The target is an XRE-family HTH domain transcriptional regulator from Nostocaceae.

Target sequence: MSSCLMKVEKRIQKEVPGLGEKIRRARKIDKRPLIELAALAGMSTPNWYAIENEEMKTLPLATLRKVEAVLGVTFGVEFDEDEDEEEQE

Starting antibody Fv, numbered sequentially along each chain: VH: QVQLVESGGGLVKPGGSLRLSCAASGFTFSIAFMSWVRQAPGKGLEWVGRIMSLGIGDTTDYAAPVKGRFTFSRDDSKNTLYLQMSSLKTEDTALYYCTTSPGTYSGSPSGSDYWGQGTLVTVSS VL: DIQMTQSPSSLSASVGDRVTITCRASQSVRDDLNWYQQKPGKAPKFLIYAADSLAGGVPSRFRGSGSGTDFTLTISSLQPEDFATYYCQQTGELPMTFGQGTKVEIK

Co-folded model of the target and the binder:
């Protein structure tokens, strides 16, 4: 039995030059209509296009992972975080 | 190879009902969005609607002229798309195509769209 | 709904001619525009997606251009097999509407 503990959060960001254009290129290789890709990723077509055009200051990693999953590619964006070794039961 | 084969078209009176089928093969049907497009004789193409894949709930979207009268469904175990039409009107007379763009990651995808040959629905008194 | 208007409705041209077809959207569709070719008695064939990208197997004489509301399909040197009706379709929002078509006839 465990209680919820207070968590303190720190956001980590990484600059990824040309990510929007890489996404656009992958979309054009895929050839499915953008409205279908956006639906699979759980977003609107304007939001997907805004990602490609880099019209937002930051892109959540979860959103990028959805785009990668829909297109079947990876863009090589990784965050190296310390992993706690925990006893597995 | 990808194949789409429509069936179930025929002659029906206004107010009647008809069920179209689209048998699919050559791609992973369960992850593909499927659409219906119709073409009245001698006329242009008209989008009828789409059904999404099972992974996002098989949600449907319809063009305004058919909303409330047409219902899409799919049976992923049979690789078959259905179009149930009711309250048919003379303006629904058309060749009905099923179509899909299965994408580059659905097995051996061409990344192109695929269309069936169409099935003719004639609504006439 | 986004209305798609094609110009011209029909045209006649000779083999080797440069043919230009335009498609105008009633509001911006960004680059979410496809072009299709349909020959008599056949299903439509995908030519251009995302405004300017050739579908697989499409000859390089076909070219798409434009963004926003104004789009163009160009055939740089018309061939006998290019007799067809051409449609644009916007895919940026539902319903994914088509233009009314442009019939290309050879003289």
């Amino acid at each position: 039995m465990s209680s919820c503990l207070m968590k303190v959060e720190k956001r980590i960001q990484k600059e990824v030059p040309g990510l929007g254009e890489k996404i656009r290129r992958a979309r054009k290789i895929d050839k499915r209509p953008l409205i279908e890709l956006a639906a699979l990723a759980g977003m609107s077509t304007p939001n997907w296009y805004a990602i490609e055009n880099e019209e937002m200051k930051t892109l959540p990693l979860a959103t990028l992972r959805k785009v990668e999953a829909v297109l079947g590619v990876t863009f090589g964006v990784e965050f190296d975080e310390d992993e706690d070794e925990e006893e597995q039961e | 190879q990808v194949q789409l084969v429509e069936s179930g078209g025929g002659l029906v009176k206004p107010g009647g009902s008809l069920r179209l089928s689209c048998a699919a093969s050559g791609f992973t049907f369960s992850i593909a969005f499927m659409s219906w497009v119709r073409q009245a004789p001698g006329k242009g193409l008209e989008w009828v609607g789409r059904i999404m894949s099972l992974g996002i709930g098989d949600t449907t979207d319809y063009a305004a002229p058919v909303k409330g009268r047409f219902t899409f469904s799919r049976d992923d175990s049979k690789n078959t798309l259905y179009l149930q039409m009711s309250s048919l009107k003379t303006e629904d007379t058309a060749l009905y195509y099923c179509t899909t763009s299965p994408g580059t990651y659905s097995g051996s995808p061409s990344g192109s769209d695929y269309w069936g040959q169409g099935t003719l629905v004639t609504v006439s008194s | 709904d986004i209305q798609m208007t094609q110009s011209p409705s029909s045209l006649s041209a000779s083999v080797g001619d440069r043919v230009t077809i335009t498609c105008r959207a009633s509001q911006s569709v960004r680059d979410d525009l496809n072009w299709y070719q349909q020959k008599p008695g056949k299903a439509p064939k995908f030519l251009i997606y995302a405004a300017d990208s050739l579908a697989g197997g499409v000859p390089s004489r076909f070219r798409g251009s434009g963004s926003g509301t104004d789009f163009t399909l160009t055939i740089s040197s018309l061939q006998p097999e290019d007799f067809a009706t051409y449609y644009c379709q916007q895919t940026g929002e539902l319903p994914m509407t088509f233009g009314q078509g442009t019939k290309v006839e050879i003289k």

All structures and binding effects described here were predicted by computation, and none was measured in a laboratory.

## Step 1: Light-chain Y49E+E93D

With light-chain Y49E+E93D in place, the binder was predicted to underperform the starting sequence. The substitutions made an aromatic framework residue acidic and shortened an acid in CDR-L3. Neither design could be placed reliably on the target, so contacts could not explain the decline. Both substitutions were dropped.

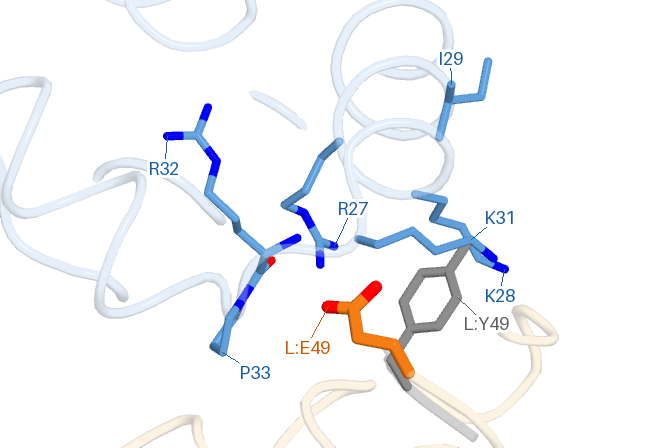
Light-chain Y49E near target K28, K31 and R32, with the old side chain gray, the new one orange and target residues blue. The close-ups each come from a single predicted structure, whose polar contacts are dashed; the text follows the consensus of the predictions, so the two can differ.

## Step 2: Heavy-chain S53G + light-chain D31Y

With heavy-chain S53G + light-chain D31Y installed, the Fv was expected to prove an inferior binder. Removing a CDR-H2 side chain and exchanging a CDR-L1 acid for a ring still gave no dependable binding arrangement to interpret. The starting design remained the parent sequence.

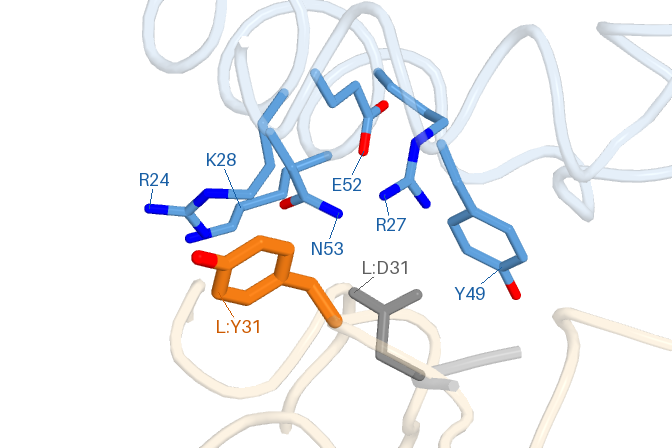
Light-chain D31Y near target R27, K28 and Y49.

## Step 3: Heavy-chain S106V + light-chain Y49F

Under heavy-chain S106V + light-chain Y49F, predicted binding was better. A credible complex emerged for the first time, in which light-chain framework residue F49 lay against target K28 and K31, plausibly using the hydrocarbon stems of these lysines. Heavy-chain V106 in CDR-H3 made no consistent target contact. Neither substitution could be credited alone, and both were carried forward.

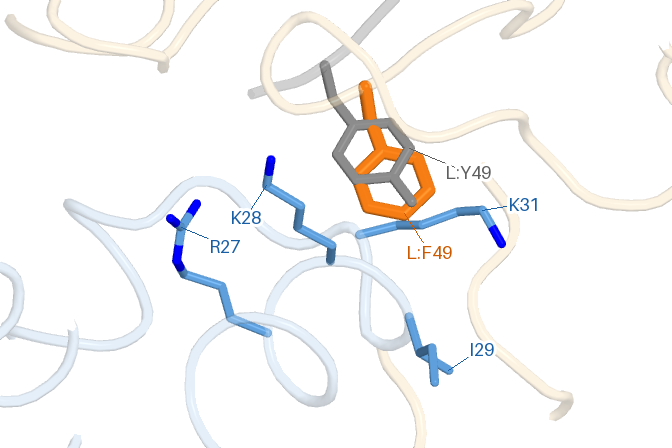
Light-chain Y49F near target K28 and K31.

## Step 4: Light-chain G92Y

Once light-chain G92Y was introduced, the binder was predicted to bind more tightly. The CDR-L3 glycine had only grazed target I35, whereas tyrosine rested against target Y49. Heavy-chain S101 also met target R32, and heavy-chain G111 formed a backbone-to-backbone hydrogen bond with target I29. Supplying a side chain probably extended the interface, and G92Y was kept.

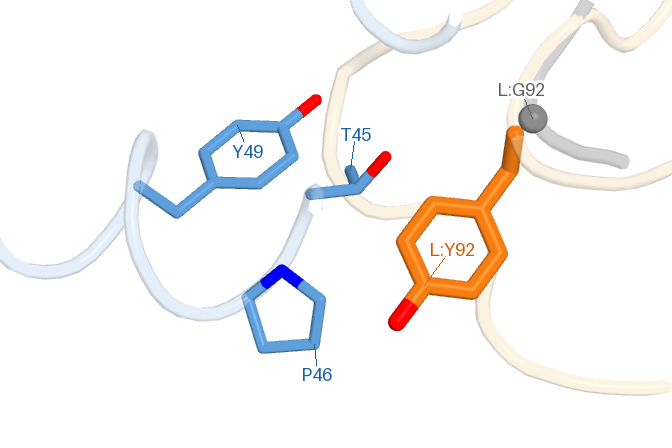
Light-chain G92Y near target T45, P46 and Y49.

## Step 5: Heavy-chain F33R + light-chain A55F

With heavy-chain F33R + light-chain A55F in place, the modelled binder fell far below the parent sequence. It no longer had a reliable placement. Heavy-chain F33 in CDR-H1 had covered target E36, A39 and L40, while light-chain A55 in CDR-L2 had only brushed target K31. Arginine may have suited that partly hydrophobic helical patch poorly, although its effect was not isolated. The pair was discarded.

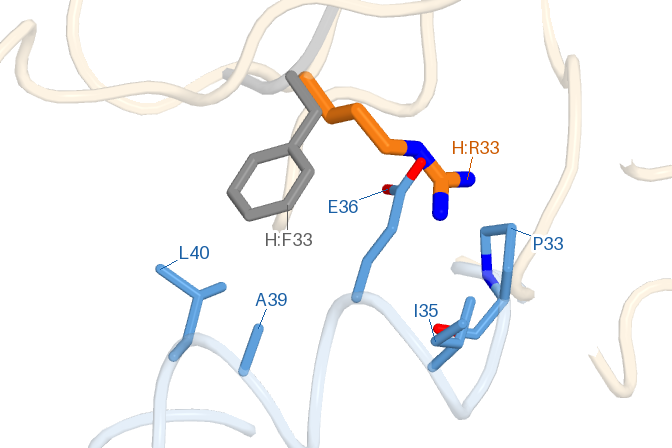
Heavy-chain F33R laid onto the earlier design's pose, near target E36, A39 and L40.

## Step 6: Heavy-chain S101K + light-chain D52F

With heavy-chain S101K + light-chain D52F installed, the Fv was expected to be a far inferior binder. In CDR-H3, serine had packed against target R32, but lysine merely skimmed that region. In CDR-L2, phenylalanine still touched target K28 but could not preserve the aspartate's salt bridge. The light-chain D31 salt bridge to target R27 also vanished, as did hydrogen bonds from heavy-chain G111 and light-chain S53. Removing an acid and adding a base probably suited this basic surface badly, and neither change was kept.

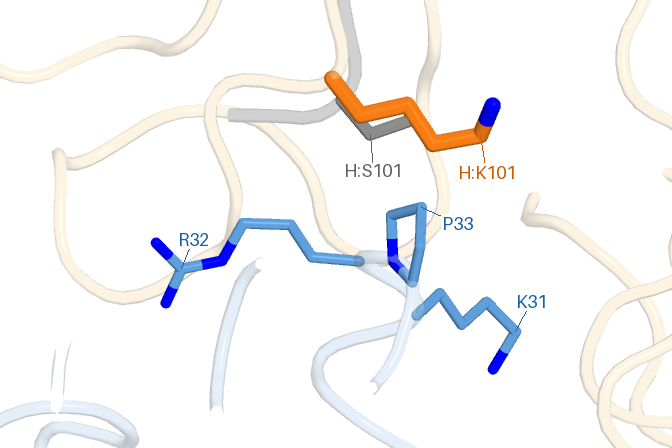
Heavy-chain S101K near target K31, R32 and P33.

## Step 7: Heavy-chain I56L + light-chain D32S

Under heavy-chain I56L + light-chain D32S, computed binding improved. In CDR-H2, leucine reached target L40 as well as A39, which isoleucine had already touched. In CDR-L1, serine retained a hydrogen bond to target Y49 and replaced the aspartate's packing with a backbone hydrogen bond. These gains apparently outweighed the loss of heavy-chain S101 packing against target R32 and of heavy-chain T104 hydrogen bonding to target D30. Both substitutions joined the parent sequence.

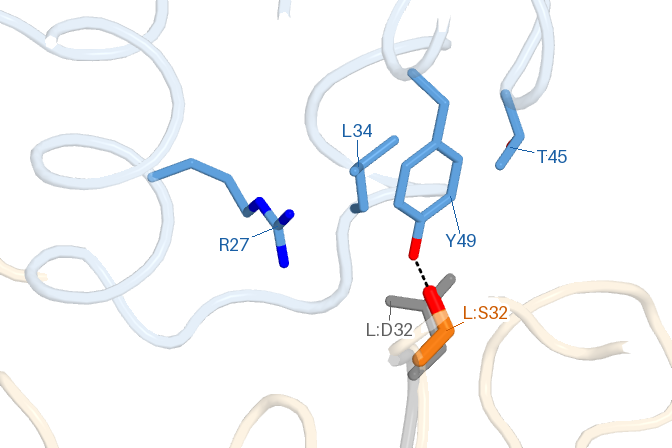
Light-chain D32S near target L34, T45 and Y49.

## Step 8: Light-chain D31Q+T91V

Once light-chain D31Q+T91V was introduced, the binder was predicted to bind far more loosely. The CDR-L1 aspartate had formed salt bridges with target R27 and K28 and a hydrogen bond with target Y49. Neutral glutamine made only a backbone hydrogen bond to that tyrosine. In CDR-L3, valine grazed target P33 where threonine had packed against it. Lost charge pairing was a plausible cause, and new light-chain Y92 contacts with target T45 and P46 did not compensate. The pair was dropped.

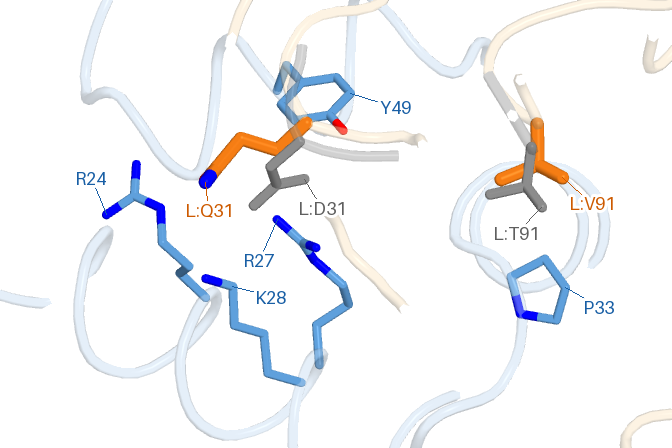
Light-chain D31Q+T91V near target R27, K28, P33 and Y49.

## Step 9: Light-chain R30Y

With light-chain R30Y in place, the modelled binder appeared to match the parent sequence. Both side chains lay against target Y49, suggesting that this CDR-L1 contact did not depend on charge. Arginine was retained.

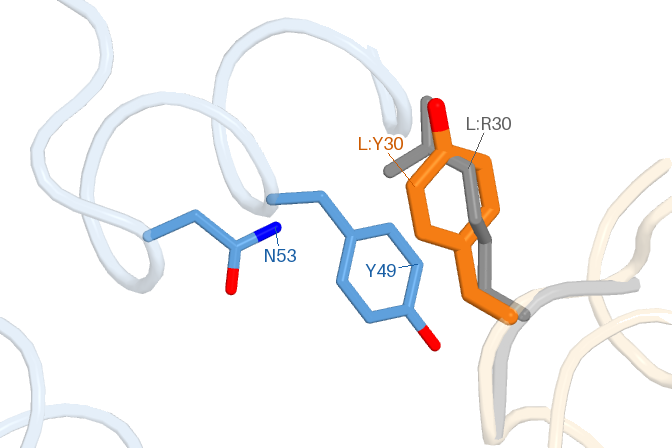
Light-chain R30Y near target Y49 and N53.

## Step 10: Heavy-chain P102A + light-chain R30Y

With heavy-chain P102A + light-chain R30Y installed, the Fv was expected to prove a roughly equivalent binder. Alanine gave up the CDR-H3 proline's faint contact with target R32, while tyrosine again stood in for arginine against target Y49. Light-chain T91 lost its packing against target P33 at little apparent cost. The parent sequence was unchanged.

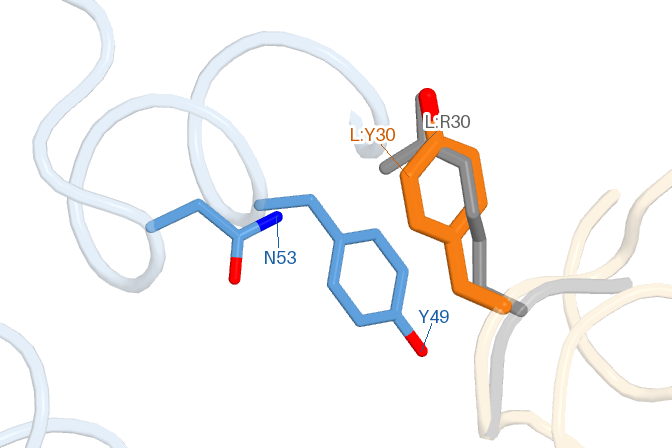
Light-chain R30Y beside target Y49 and N53.

## Step 11: Heavy-chain D113R + light-chain R30Y

Under heavy-chain D113R + light-chain R30Y, predicted binding was far worse. No trustworthy complex remained. Because R30Y had been tolerated alone, the CDR-H3 charge reversal was the likelier cause, even though heavy-chain D113 had made no persistent target contact. The pair was discarded.

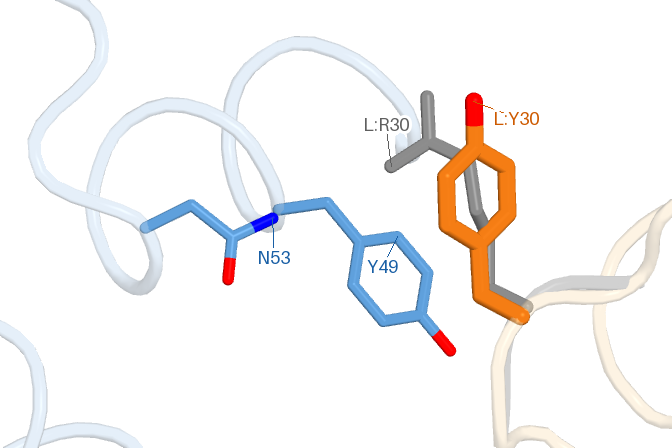
Light-chain R30Y laid onto the earlier design's pose, near target Y49 and N53.

## Step 12: Heavy-chain D113R

Once heavy-chain D113R was introduced alone, the binder was predicted to bind far more loosely than the parent sequence. This substitution was enough to abolish reliable placement, and it was rejected. Target contacts did not explain the result; the aspartate may have supported the shape of CDR-H3 or a favorable overall charge.

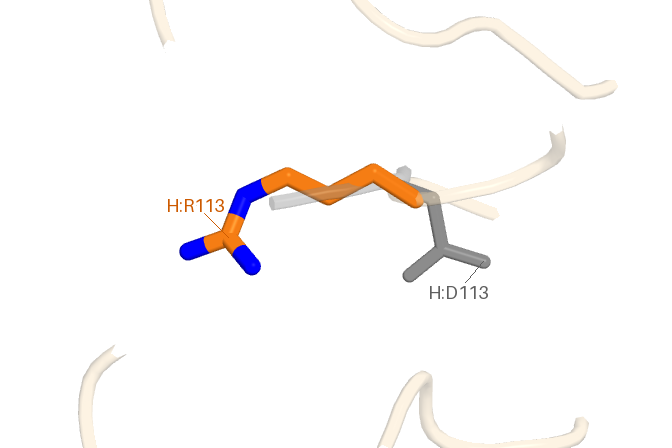
Heavy-chain D113R laid onto the earlier design's pose, with no target residue close enough to draw.

## Step 13: Heavy-chain T104D + light-chain S32G

With heavy-chain T104D + light-chain S32G in place, the binder was computed to underperform the parent sequence. The CDR-H3 threonine had brushed target I29 and D30, and aspartate brushed only I29. Glycine preserved the backbone hydrogen bond to target Y49 but lost the serine's other bond to it, which may have contributed to the decline. Neither substitution was kept.

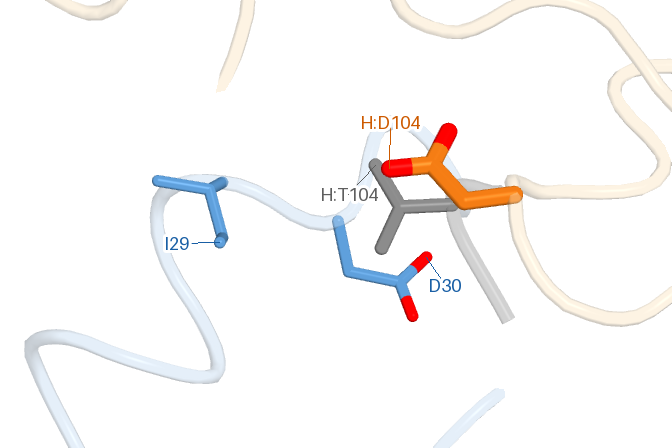
Heavy-chain T104D near target I29 and D30.

## Step 14: Light-chain F49Y

With light-chain F49Y installed, the Fv was expected to be about as good a binder as the parent sequence. The restored tyrosine still lay against target K28 and K31, lost target R32 and hydrogen-bonded to the target K28 backbone. Heavy-chain S101 gained contact with target P33. Either ring therefore served, hinting that heavy-chain S106V had mattered in step 3, although the background differed. Phenylalanine stayed.

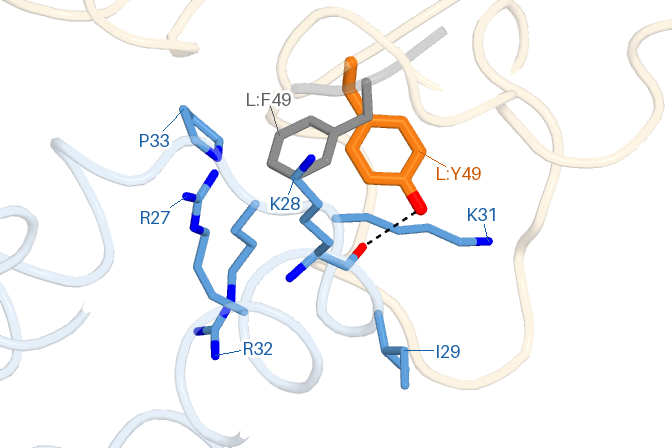
Light-chain F49Y near target K28, K31 and R32.

## Step 15: Light-chain S32T+S53D

Under light-chain S32T+S53D, modelled binding was much worse. Threonine packed against target L34 in place of the serine's hydrogen bonds to target Y49. Light-chain D31 and Y92 also lost their hold on that tyrosine, although Y92 gained a backbone hydrogen bond to target T45. In CDR-L2, serine had grazed target K28 and K31, and aspartate grazed only K28, forming no salt bridge. The threonine's extra methyl group may have disturbed a close fit, but it was not tested alone. Both substitutions were dropped.

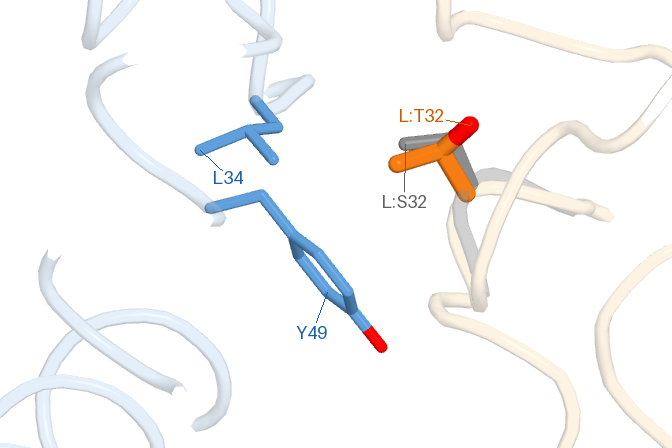
Light-chain S32T near target L34 and Y49.

## Step 16: Light-chain S53T+Y92D

Once light-chain S53T+Y92D was introduced, the binder was predicted to bind much as before. Threonine turned a glancing contact with target K28 into packing. Aspartate only skimmed target T45 and Y49, where tyrosine had rested, and light-chain T91 lost its packing against target P33. Gains and losses may have cancelled, and the parent sequence was retained.

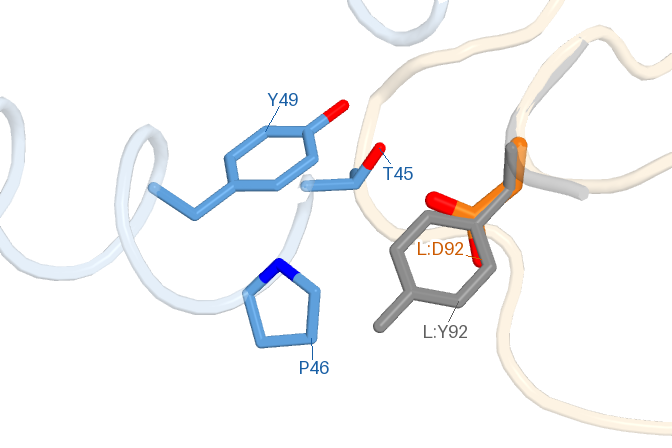
Light-chain Y92D near target T45, P46 and Y49.

## The resulting design

The best design came from step 7 and carried heavy-chain I56L+S106V and light-chain D32S+Y49F+G92Y. It was predicted to bind far better than the starting design, with moderate confidence in the modelled interface.

Final sequence: VH: QVQLVESGGGLVKPGGSLRLSCAASGFTFSIAFMSWVRQAPGKGLEWVGRIMSLGLGDTTDYAAPVKGRFTFSRDDSKNTLYLQMSSLKTEDTALYYCTTSPGTYVGSPSGSDYWGQGTLVTVSS VL: DIQMTQSPSSLSASVGDRVTITCRASQSVRDSLNWYQQKPGKAPKFLIFAADSLAGGVPSRFRGSGSGTDFTLTISSLQPEDFATYYCQQTYELPMTFGQGTKVEIK

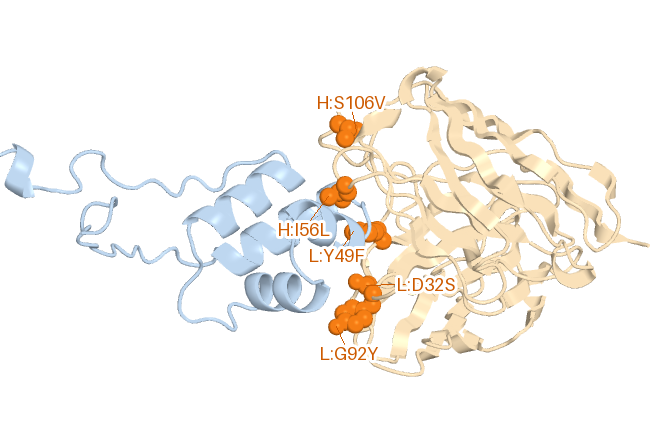
The whole final complex, with the target pale blue, the binder pale orange and side chains that differ from the start as orange spheres.

## What the predictions favored

The predictions favored acids at light-chain 31 and 52 to pair with the basic patch of target R27 and K28, and phenylalanine or tyrosine at light-chain 49 to lie along target K28 and K31. Around target Y49, they favored a small hydrogen-bonding serine at light-chain 32, with arginine or tyrosine at light-chain 30. At light-chain 92, tyrosine surpassed glycine, although aspartate was tolerated alongside light-chain S53T.

Hydrophobic heavy-chain F33 and L56 covered target A39 and L40. Further packing came from heavy-chain Y105 against target L71 and G72, and from light-chain A50, T91 and L94 against target K28, P33 and I35, respectively.

The clearest substitution to avoid was heavy-chain D113R, despite that position's lack of lasting target contact. On the less direct evidence of paired substitutions, the predictions also disfavored removing the salt-bridging acids, placing arginine at heavy-chain 33, and replacing light-chain S32 with glycine or threonine.